The target is a MoaD/ThiS family protein from Alphaproteobacteria: MAKVVLWGSLSRLADGRKEFDIDAPDIGRMLAALGSEAPKLKPILDKGVTVSIDGTLYRLDRFKTIDPDSEVFILPKMAGG

The starting binder is an antibody Fv: VH: QVQLVQSGAEVKKPGASVKVSCKASGYTSTTGNYHWVRQAPGQGLEWMGRIILRNGETKYAPRLQDRVTMTRDTSTSTVYMELSSLRSEDTAVYYCARIIYRYQEEYWGQGTTVTVSS VL: DVVMTQSPLSLPVTLGQPASISCKSSQSEYPEILYLLLHWFQQRPGQSPRRLIYKGSERDSGVPDRFSGSGSGTDFTLKISRVEAEDVGVYYCMQGFQYPHTFGQGTRLEIK

Modelled complex:
Amino acid sequence: MAKVVLWGSLSRLADGRKEFDIDAPDIGRMLAALGSEAPKLKPILDKGVTVSIDGTLYRLDRFKTIDPDSEVFILPKMAGG
Amino acid sequence: QVQLVQSGAEVKKPGASVKVSCKASGYTSTTGNYHWVRQAPGQGLEWMGRIILRNGETKYAPRLQDRVTMTRDTSTSTVYMELSSLRSEDTAVYYCARIIYRYQEEYWGQGTTVTVSS
Amino acid sequence: DVVMTQSPLSLPVTLGQPASISCKSSQSEYPEILYLLLHWFQQRPGQSPRRLIYKGSERDSGVPDRFSGSGSGTDFTLKISRVEAEDVGVYYCMQGFQYPHTFGQGTRLEIK
Repeated sequence: MAKVVLWGSLSRLADGRKEFDIDAPDIGRMLAALGSEAPKLKPILDKGVTVSIDGTLYRLDRFKTIDPDSEVFILPKMAGG
Repeated sequence: QVQLVQSGAEVKKPGASVKVSCKASGYTSTTGNYHWVRQAPGQGLEWMGRIILRNGETKYAPRLQDRVTMTRDTSTSTVYMELSSLRSEDTAVYYCARIIYRYQEEYWGQGTTVTVSS
Repeated sequence: DVVMTQSPLSLPVTLGQPASISCKSSQSEYPEILYLLLHWFQQRPGQSPRRLIYKGSERDSGVPDRFSGSGSGTDFTLKISRVEAEDVGVYYCMQGFQYPHTFGQGTRLEIK
């Protein structure tokens, strides 16, 4: 399972939970699984977030694969793009 | 104790290719992000690219993209970096680094000296 | 490419005194995210690089607490509170924010 970490105050929408173990093959399914575990996050996730996988940022790439040994950050949507 | 062992030093002529190997030693997993970084004599570090051992996915530095190829063999926990059309400025020590981001583990190979001279 | 600019490039330090190394990023957008993806490396003479600090301020395993990292905006700092003889080497910052990943030019720390 990849480790998914909520950046900054996003954990408030998960009742204070900052870290999740998510078993998903790609960003799209990871975001869906995260929204199921923390339903208050769904509106933010649906509007779009920046995803960091192992120090590399991805925007709008729902098909990007996730290695089970990865660390994934959920970040605010980046301006300018 | 060193966890990554790289292939030995190489001397090449301009225009040739070199293939450097990097093997995780001992009891090793089939996972990891493997980065390649080189260092010319007296110079700093230059990131060349990375390969994910599990699925073979690569990303290359744009300046090297036309000349570098990274591959892996999951059965031996080994990654390879091949640089073609060698020039004298490719003379450097080539390092591999294995990173397990989930646990923030980072291991470096001992380096492989590649000398390109006529 | 994101350019990482280190200063000073040469840093002679008396044993037991503090040292400070600056790293500045050409990427001015999203500084809090850049900090999360900012790392520091040490390369002792004749050795492979070693990660000291990851995510801007987290010490790697086995790194003495006299090493610390900090940052604000595009400016990042590695500090050594009391330099020891074993600290001789070259120090690099590195950004993992976007491809290609890039290093600073290096800072050579010497005992003098």

Binder residues carry H: or L: for the heavy or light chain, target residues have no prefix, and numbering is sequential along each chain.

The site has a polar side and a hydrophobic one. In the starting complex, the heavy-chain loops meet the acidic D21, D54, D67, D69 and E71, along with K3 and K64. The light chain also reaches E71, but mostly covers less polar ground, including W7, L57, L75 and M78. Nothing here is measured at the bench: the structures are predictions, and each effect is judged by how the model scores the interface.

## Step 1: H:Q104G

H:Q104G leaves predicted binding unchanged. This CDR-H3 glutamine hydrogen-bonds to E71, while glycine makes no lasting contact, so the bond looks dispensable. The starting design remains the baseline.

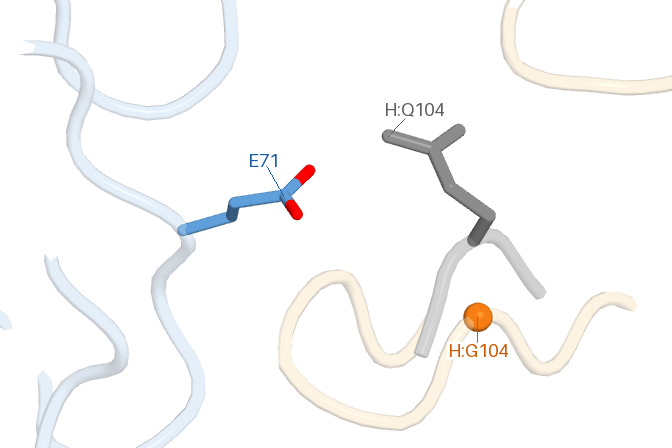
H:Q104G beside E71, with the old side chain gray, the new one orange and target residues blue. The close-ups each come from a single predicted structure, whose polar contacts are dashed; the text counts only contacts that most of the models share.

## Step 2: H:E57K + L:Y30H

With H:E57K + L:Y30H, computed binding goes down. In the baseline, H:E57 of CDR-H2 forms a salt bridge with K64, and L:Y30 of CDR-L1 rests on M78 and A79. The model cannot place the variant reliably. A lysine facing K64 could repel it, and histidine offers less hydrophobic surface than tyrosine, but either mutation may be responsible.

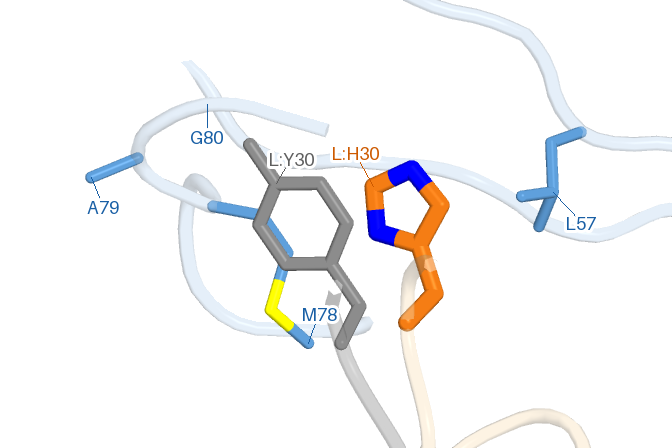
L:Y30H with L57, M78, A79 and G80.

## Step 3: L:Y30I + L:K55M

L:Y30I + L:K55M is expected to be a far weaker binder. It removes both the ring lying against M78 and A79 and the CDR-L2 charge that pairs with E71. No dependable complex emerges, and the two losses cannot be separated.

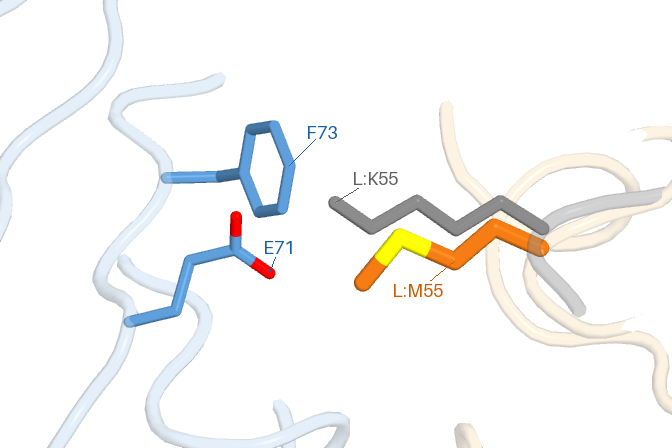
L:K55M near E71 and F73, with the variant laid onto the earlier design's pose.

## Step 4: L:Y30F

L:Y30F is about level with the baseline by the score. Phenylalanine stays against M78 but gives up the packing with A79. The ring without its hydroxyl seems sufficient, though it brings no advantage, and tyrosine stays.

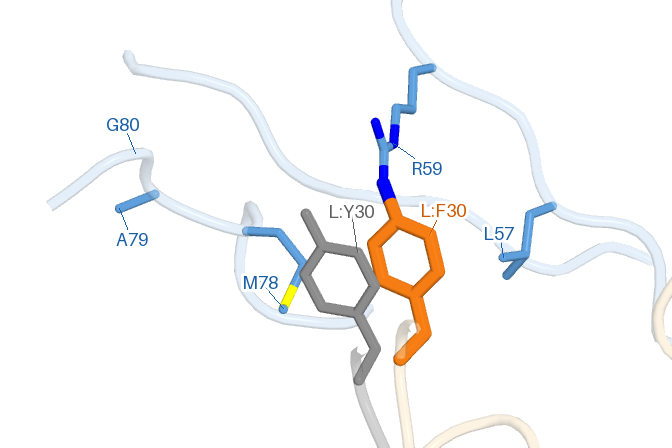
L:Y30F among L57, R59, M78, A79 and G80.

## Step 5: H:N55Y + H:R102D

Predicted binding is sharply reduced by H:N55Y + H:R102D. H:N55 in CDR-H2 only grazes T65, but H:R102 in CDR-H3 is deeply engaged. It forms a salt bridge with D21, hydrogen-bonds to the M1 backbone, lies against K3, D69 and S70, and pairs its own backbone with that of D69.

The variant's pose is uncertain. Putting a short, negative side chain among acidic residues is the likelier cause of the drop, although the added tyrosine could contribute.

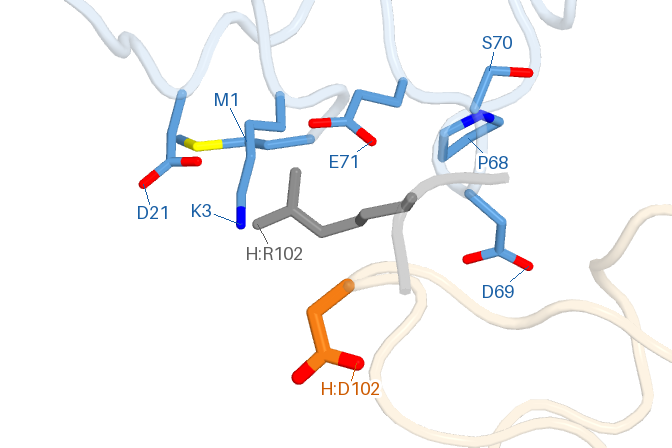
H:R102D with M1, K3, D21 and the stretch from P68 to E71.

## Step 6: L:Y99P

L:Y99P improves predicted binding and becomes the baseline. The CDR-L3 tyrosine leans on T56 and hydrogen-bonds to it, whereas proline merely brushes G55 and T56. The contacts do not explain the gain. Proline restricts the backbone and may favor a loop shape that suits this surface.

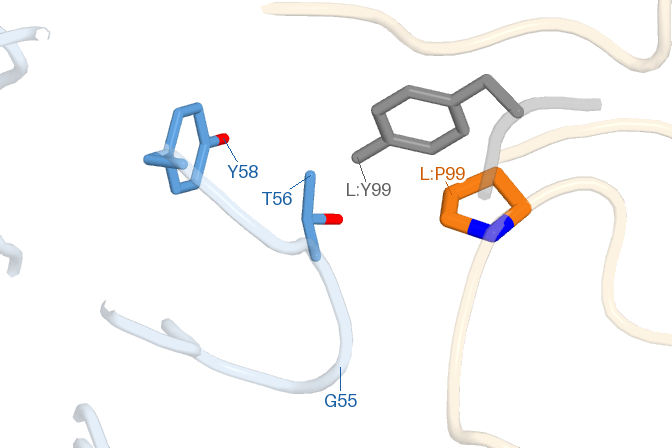
L:Y99P beside G55, T56 and Y58.

## Step 7: H:I100N

H:I100N makes the Fv less likely to bind, by the model. Isoleucine at this CDR-H3 position sits against D69, and asparagine keeps that contact while adding a hydrogen bond to it. Perhaps the bond fails to repay the cost of stripping water from the amide, or isoleucine supports the loop better.

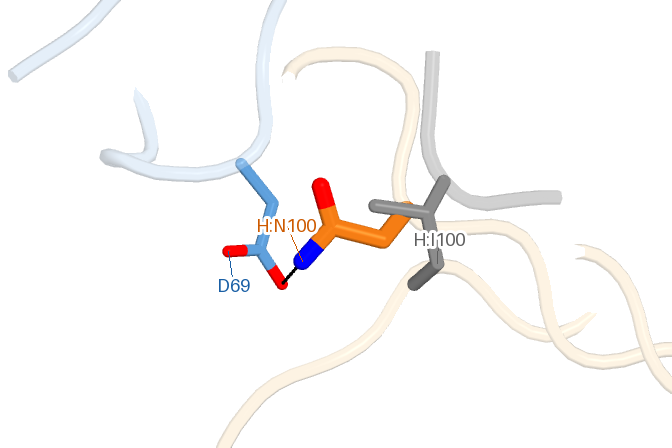
H:I100N next to D69.

## Step 8: H:Q104R

Computed binding holds steady with H:Q104R. Arginine replaces the hydrogen bond to E71 with salt bridges to E19 and E71, and H:R102 settles against M1. However, the new positive charge lies near K3, and L:K55 loses its own bridge to E71. The gains and losses plausibly cancel, and glutamine is retained.

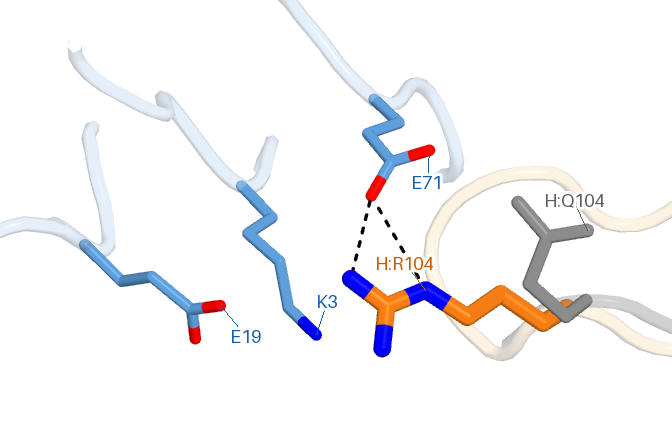
H:Q104R with K3, E19 and E71.

## Step 9: H:T31S + H:R50N

H:T31S + H:R50N is superior by the score, and both mutations join the baseline. In CDR-H1, serine preserves threonine's hydrogen bond to D69 without its packing. In CDR-H2, arginine only skims Y58, and asparagine has no persistent partner.

The larger changes occur at other positions. H:R54 gains a salt bridge with D69, and H:Y101 gains a backbone-to-backbone hydrogen bond with D69 and contact with S70, while H:N33 loses its bond to D54. The smaller side chains may let the heavy chain close around the D69 loop, but neither can be credited alone.

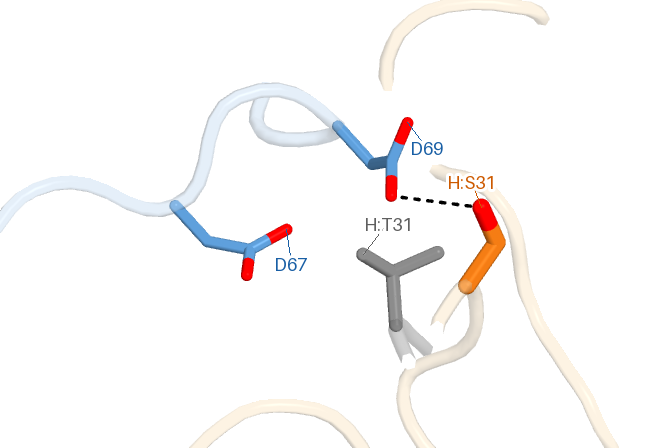
H:T31S beside D67 and D69.

## Step 10: L:Y30F

On the current baseline, L:Y30F again makes no appreciable difference to predicted binding. By now tyrosine hydrogen-bonds to T50 and the backbones of P76 and M78, and nestles against L75 and M78. Phenylalanine lies against R59 instead. That alternative contact may compensate, but the hydroxyl seems less important than its bonds suggest. Tyrosine is kept.

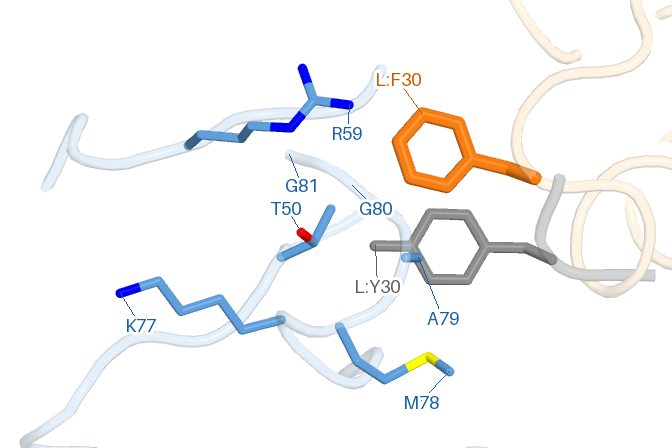
L:Y30F with T50, R59 and the tail from K77 to G81.

## Step 11: L:E32L

L:E32L is expected to bind about as well as the baseline and is not carried forward. The CDR-L1 glutamate lies against W7, which leucine hardly reaches, while L:L36 picks up contact with F73. A more hydrophobic side chain does not automatically fit a tryptophan better.

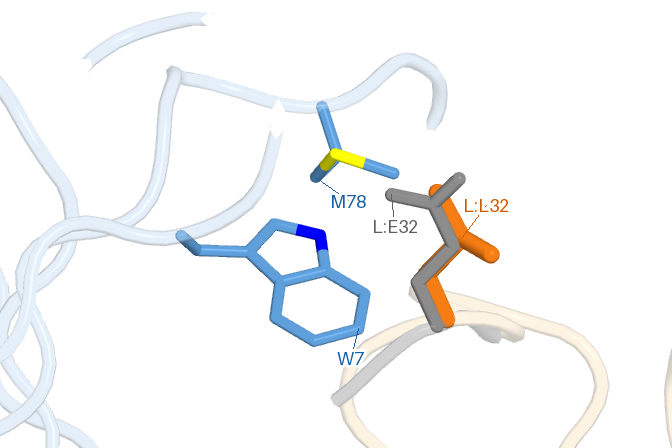
L:E32L near W7 and M78, with the old binder laid onto the new pose.

## Step 12: H:Q104Y + L:E32I

Predicted binding is essentially unchanged by H:Q104Y + L:E32I, so the baseline stands. Tyrosine keeps a hydrogen bond to E71 and rests on K3 and E71, while isoleucine maintains contact with W7. Elsewhere, L:L36 and L:L37 meet F73, the L:Q98 backbone bonds to that of G55, and L:K55 no longer sits close to the like charge of K3. These changes look favorable, and the contacts leave the flat result unexplained.

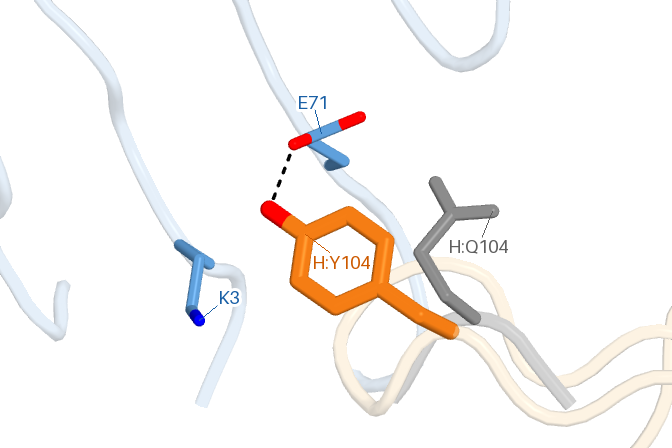
H:Q104Y with K3 and E71.

## Step 13: H:N33K

H:N33K is inferior by the score. The CDR-H1 asparagine now scarcely meets D54, whereas lysine presses against it and forms a salt bridge. New hydrogen bonds also link H:E57 to T65 and L:Y30 to the A79 backbone. None of this accounts for the decline, though confining a long, charged side chain may cost more than the bridge returns.

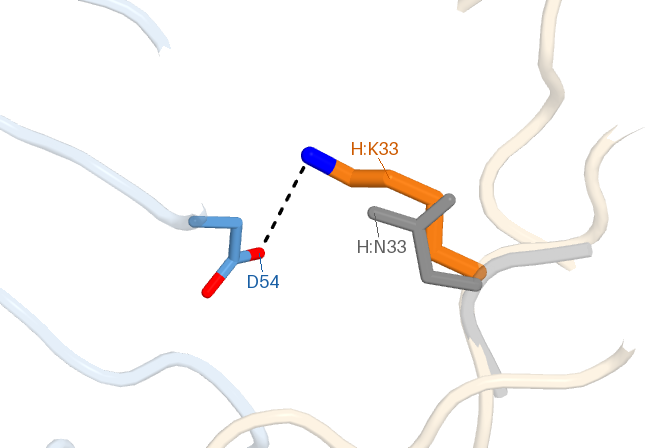
H:N33K next to D54.

## Step 14: L:I33L

Computed binding goes up with L:I33L, which enters the baseline. Both isomers contact F73 and L75 from CDR-L1, so the difference is probably one of shape. Moving the branch away from the backbone may seat the light chain better on the target's strands. Consistent with that, L:Y30 gains packing against T50, and L:Q98 forms a main-chain hydrogen bond with G55.

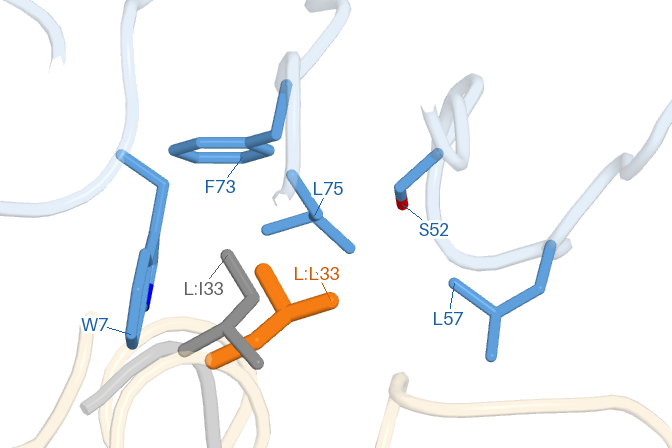
L:I33L among W7, S52, L57, F73 and L75.

## Step 15: H:G32R + L:F97H

With H:G32R + L:F97H, the Fv is far less likely to bind, by the model. H:G32 in CDR-H1 makes only glancing contact with D69, and L:F97 in CDR-L3 covers L57. The variant has no trustworthy pose to inspect. Arginine may not fit where glycine sits, histidine may be too polar for L57, or both may matter.

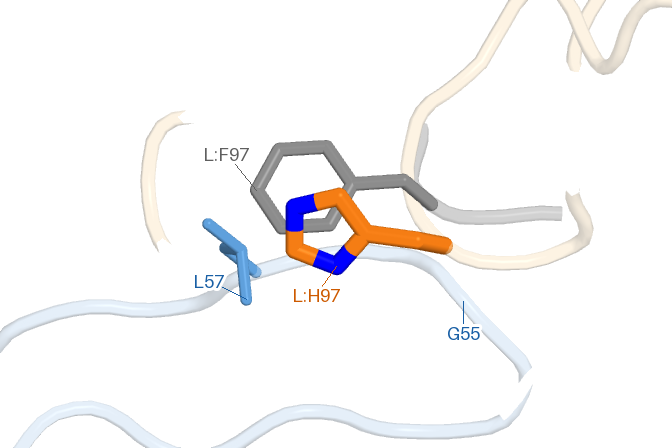
L:F97H beside G55 and L57.

## The resulting design

The best design of the series carries H:T31S + H:R50N + L:I33L + L:Y99P. Its interface is confidently modelled, and it is expected to be a far stronger binder than the starting Fv.

Its sequence is: VH: QVQLVQSGAEVKKPGASVKVSCKASGYTSTSGNYHWVRQAPGQGLEWMGNIILRNGETKYAPRLQDRVTMTRDTSTSTVYMELSSLRSEDTAVYYCARIIYRYQEEYWGQGTTVTVSS VL: DVVMTQSPLSLPVTLGQPASISCKSSQSEYPELLYLLLHWFQQRPGQSPRRLIYKGSERDSGVPDRFSGSGSGTDFTLKISRVEAEDVGVYYCMQGFQPPHTFGQGTRLEIK

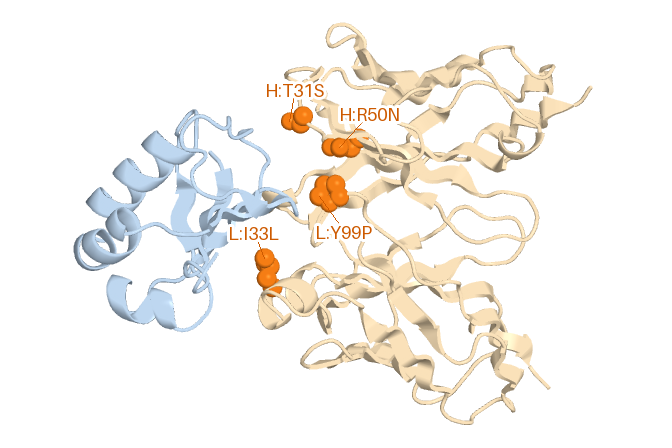
The whole final complex, with the target pale blue, the binder pale orange and side chains that differ from the start as orange spheres.

## What this target wants

On the polar side, the predictions favor a heavy chain gathered around the loop from D67 to S70. Arginines at H:R54 and H:R102 meet the target's carboxylates, the small hydroxyl-bearing H:S31 bonds to D69, and the backbones of H:Y101 and H:R102 hold that same residue. Isoleucine is preferred over asparagine at H:I100, and the acidic H:E57 complements K64.

On the hydrophobic side, they favor leucine at L:L33 against F73 and L75, and proline at L:P99 beside T56. The best design also keeps the aromatic L:F97 on L57 and a ring at L:Y30, where phenylalanine does about as well. H:Q104 and L:E32 accept quite different side chains without predicted gain.

The predictions argue against reversing the charge of H:R102 or H:E57, neutralizing L:K55, enlarging H:G32 or swapping those light-chain rings for smaller side chains, although each of these was tried only within a pair. They also caution against adding polar contacts for their own sake: a new hydrogen bond or salt bridge can accompany lower computed binding, while the gains here come from side chains of the same size or smaller.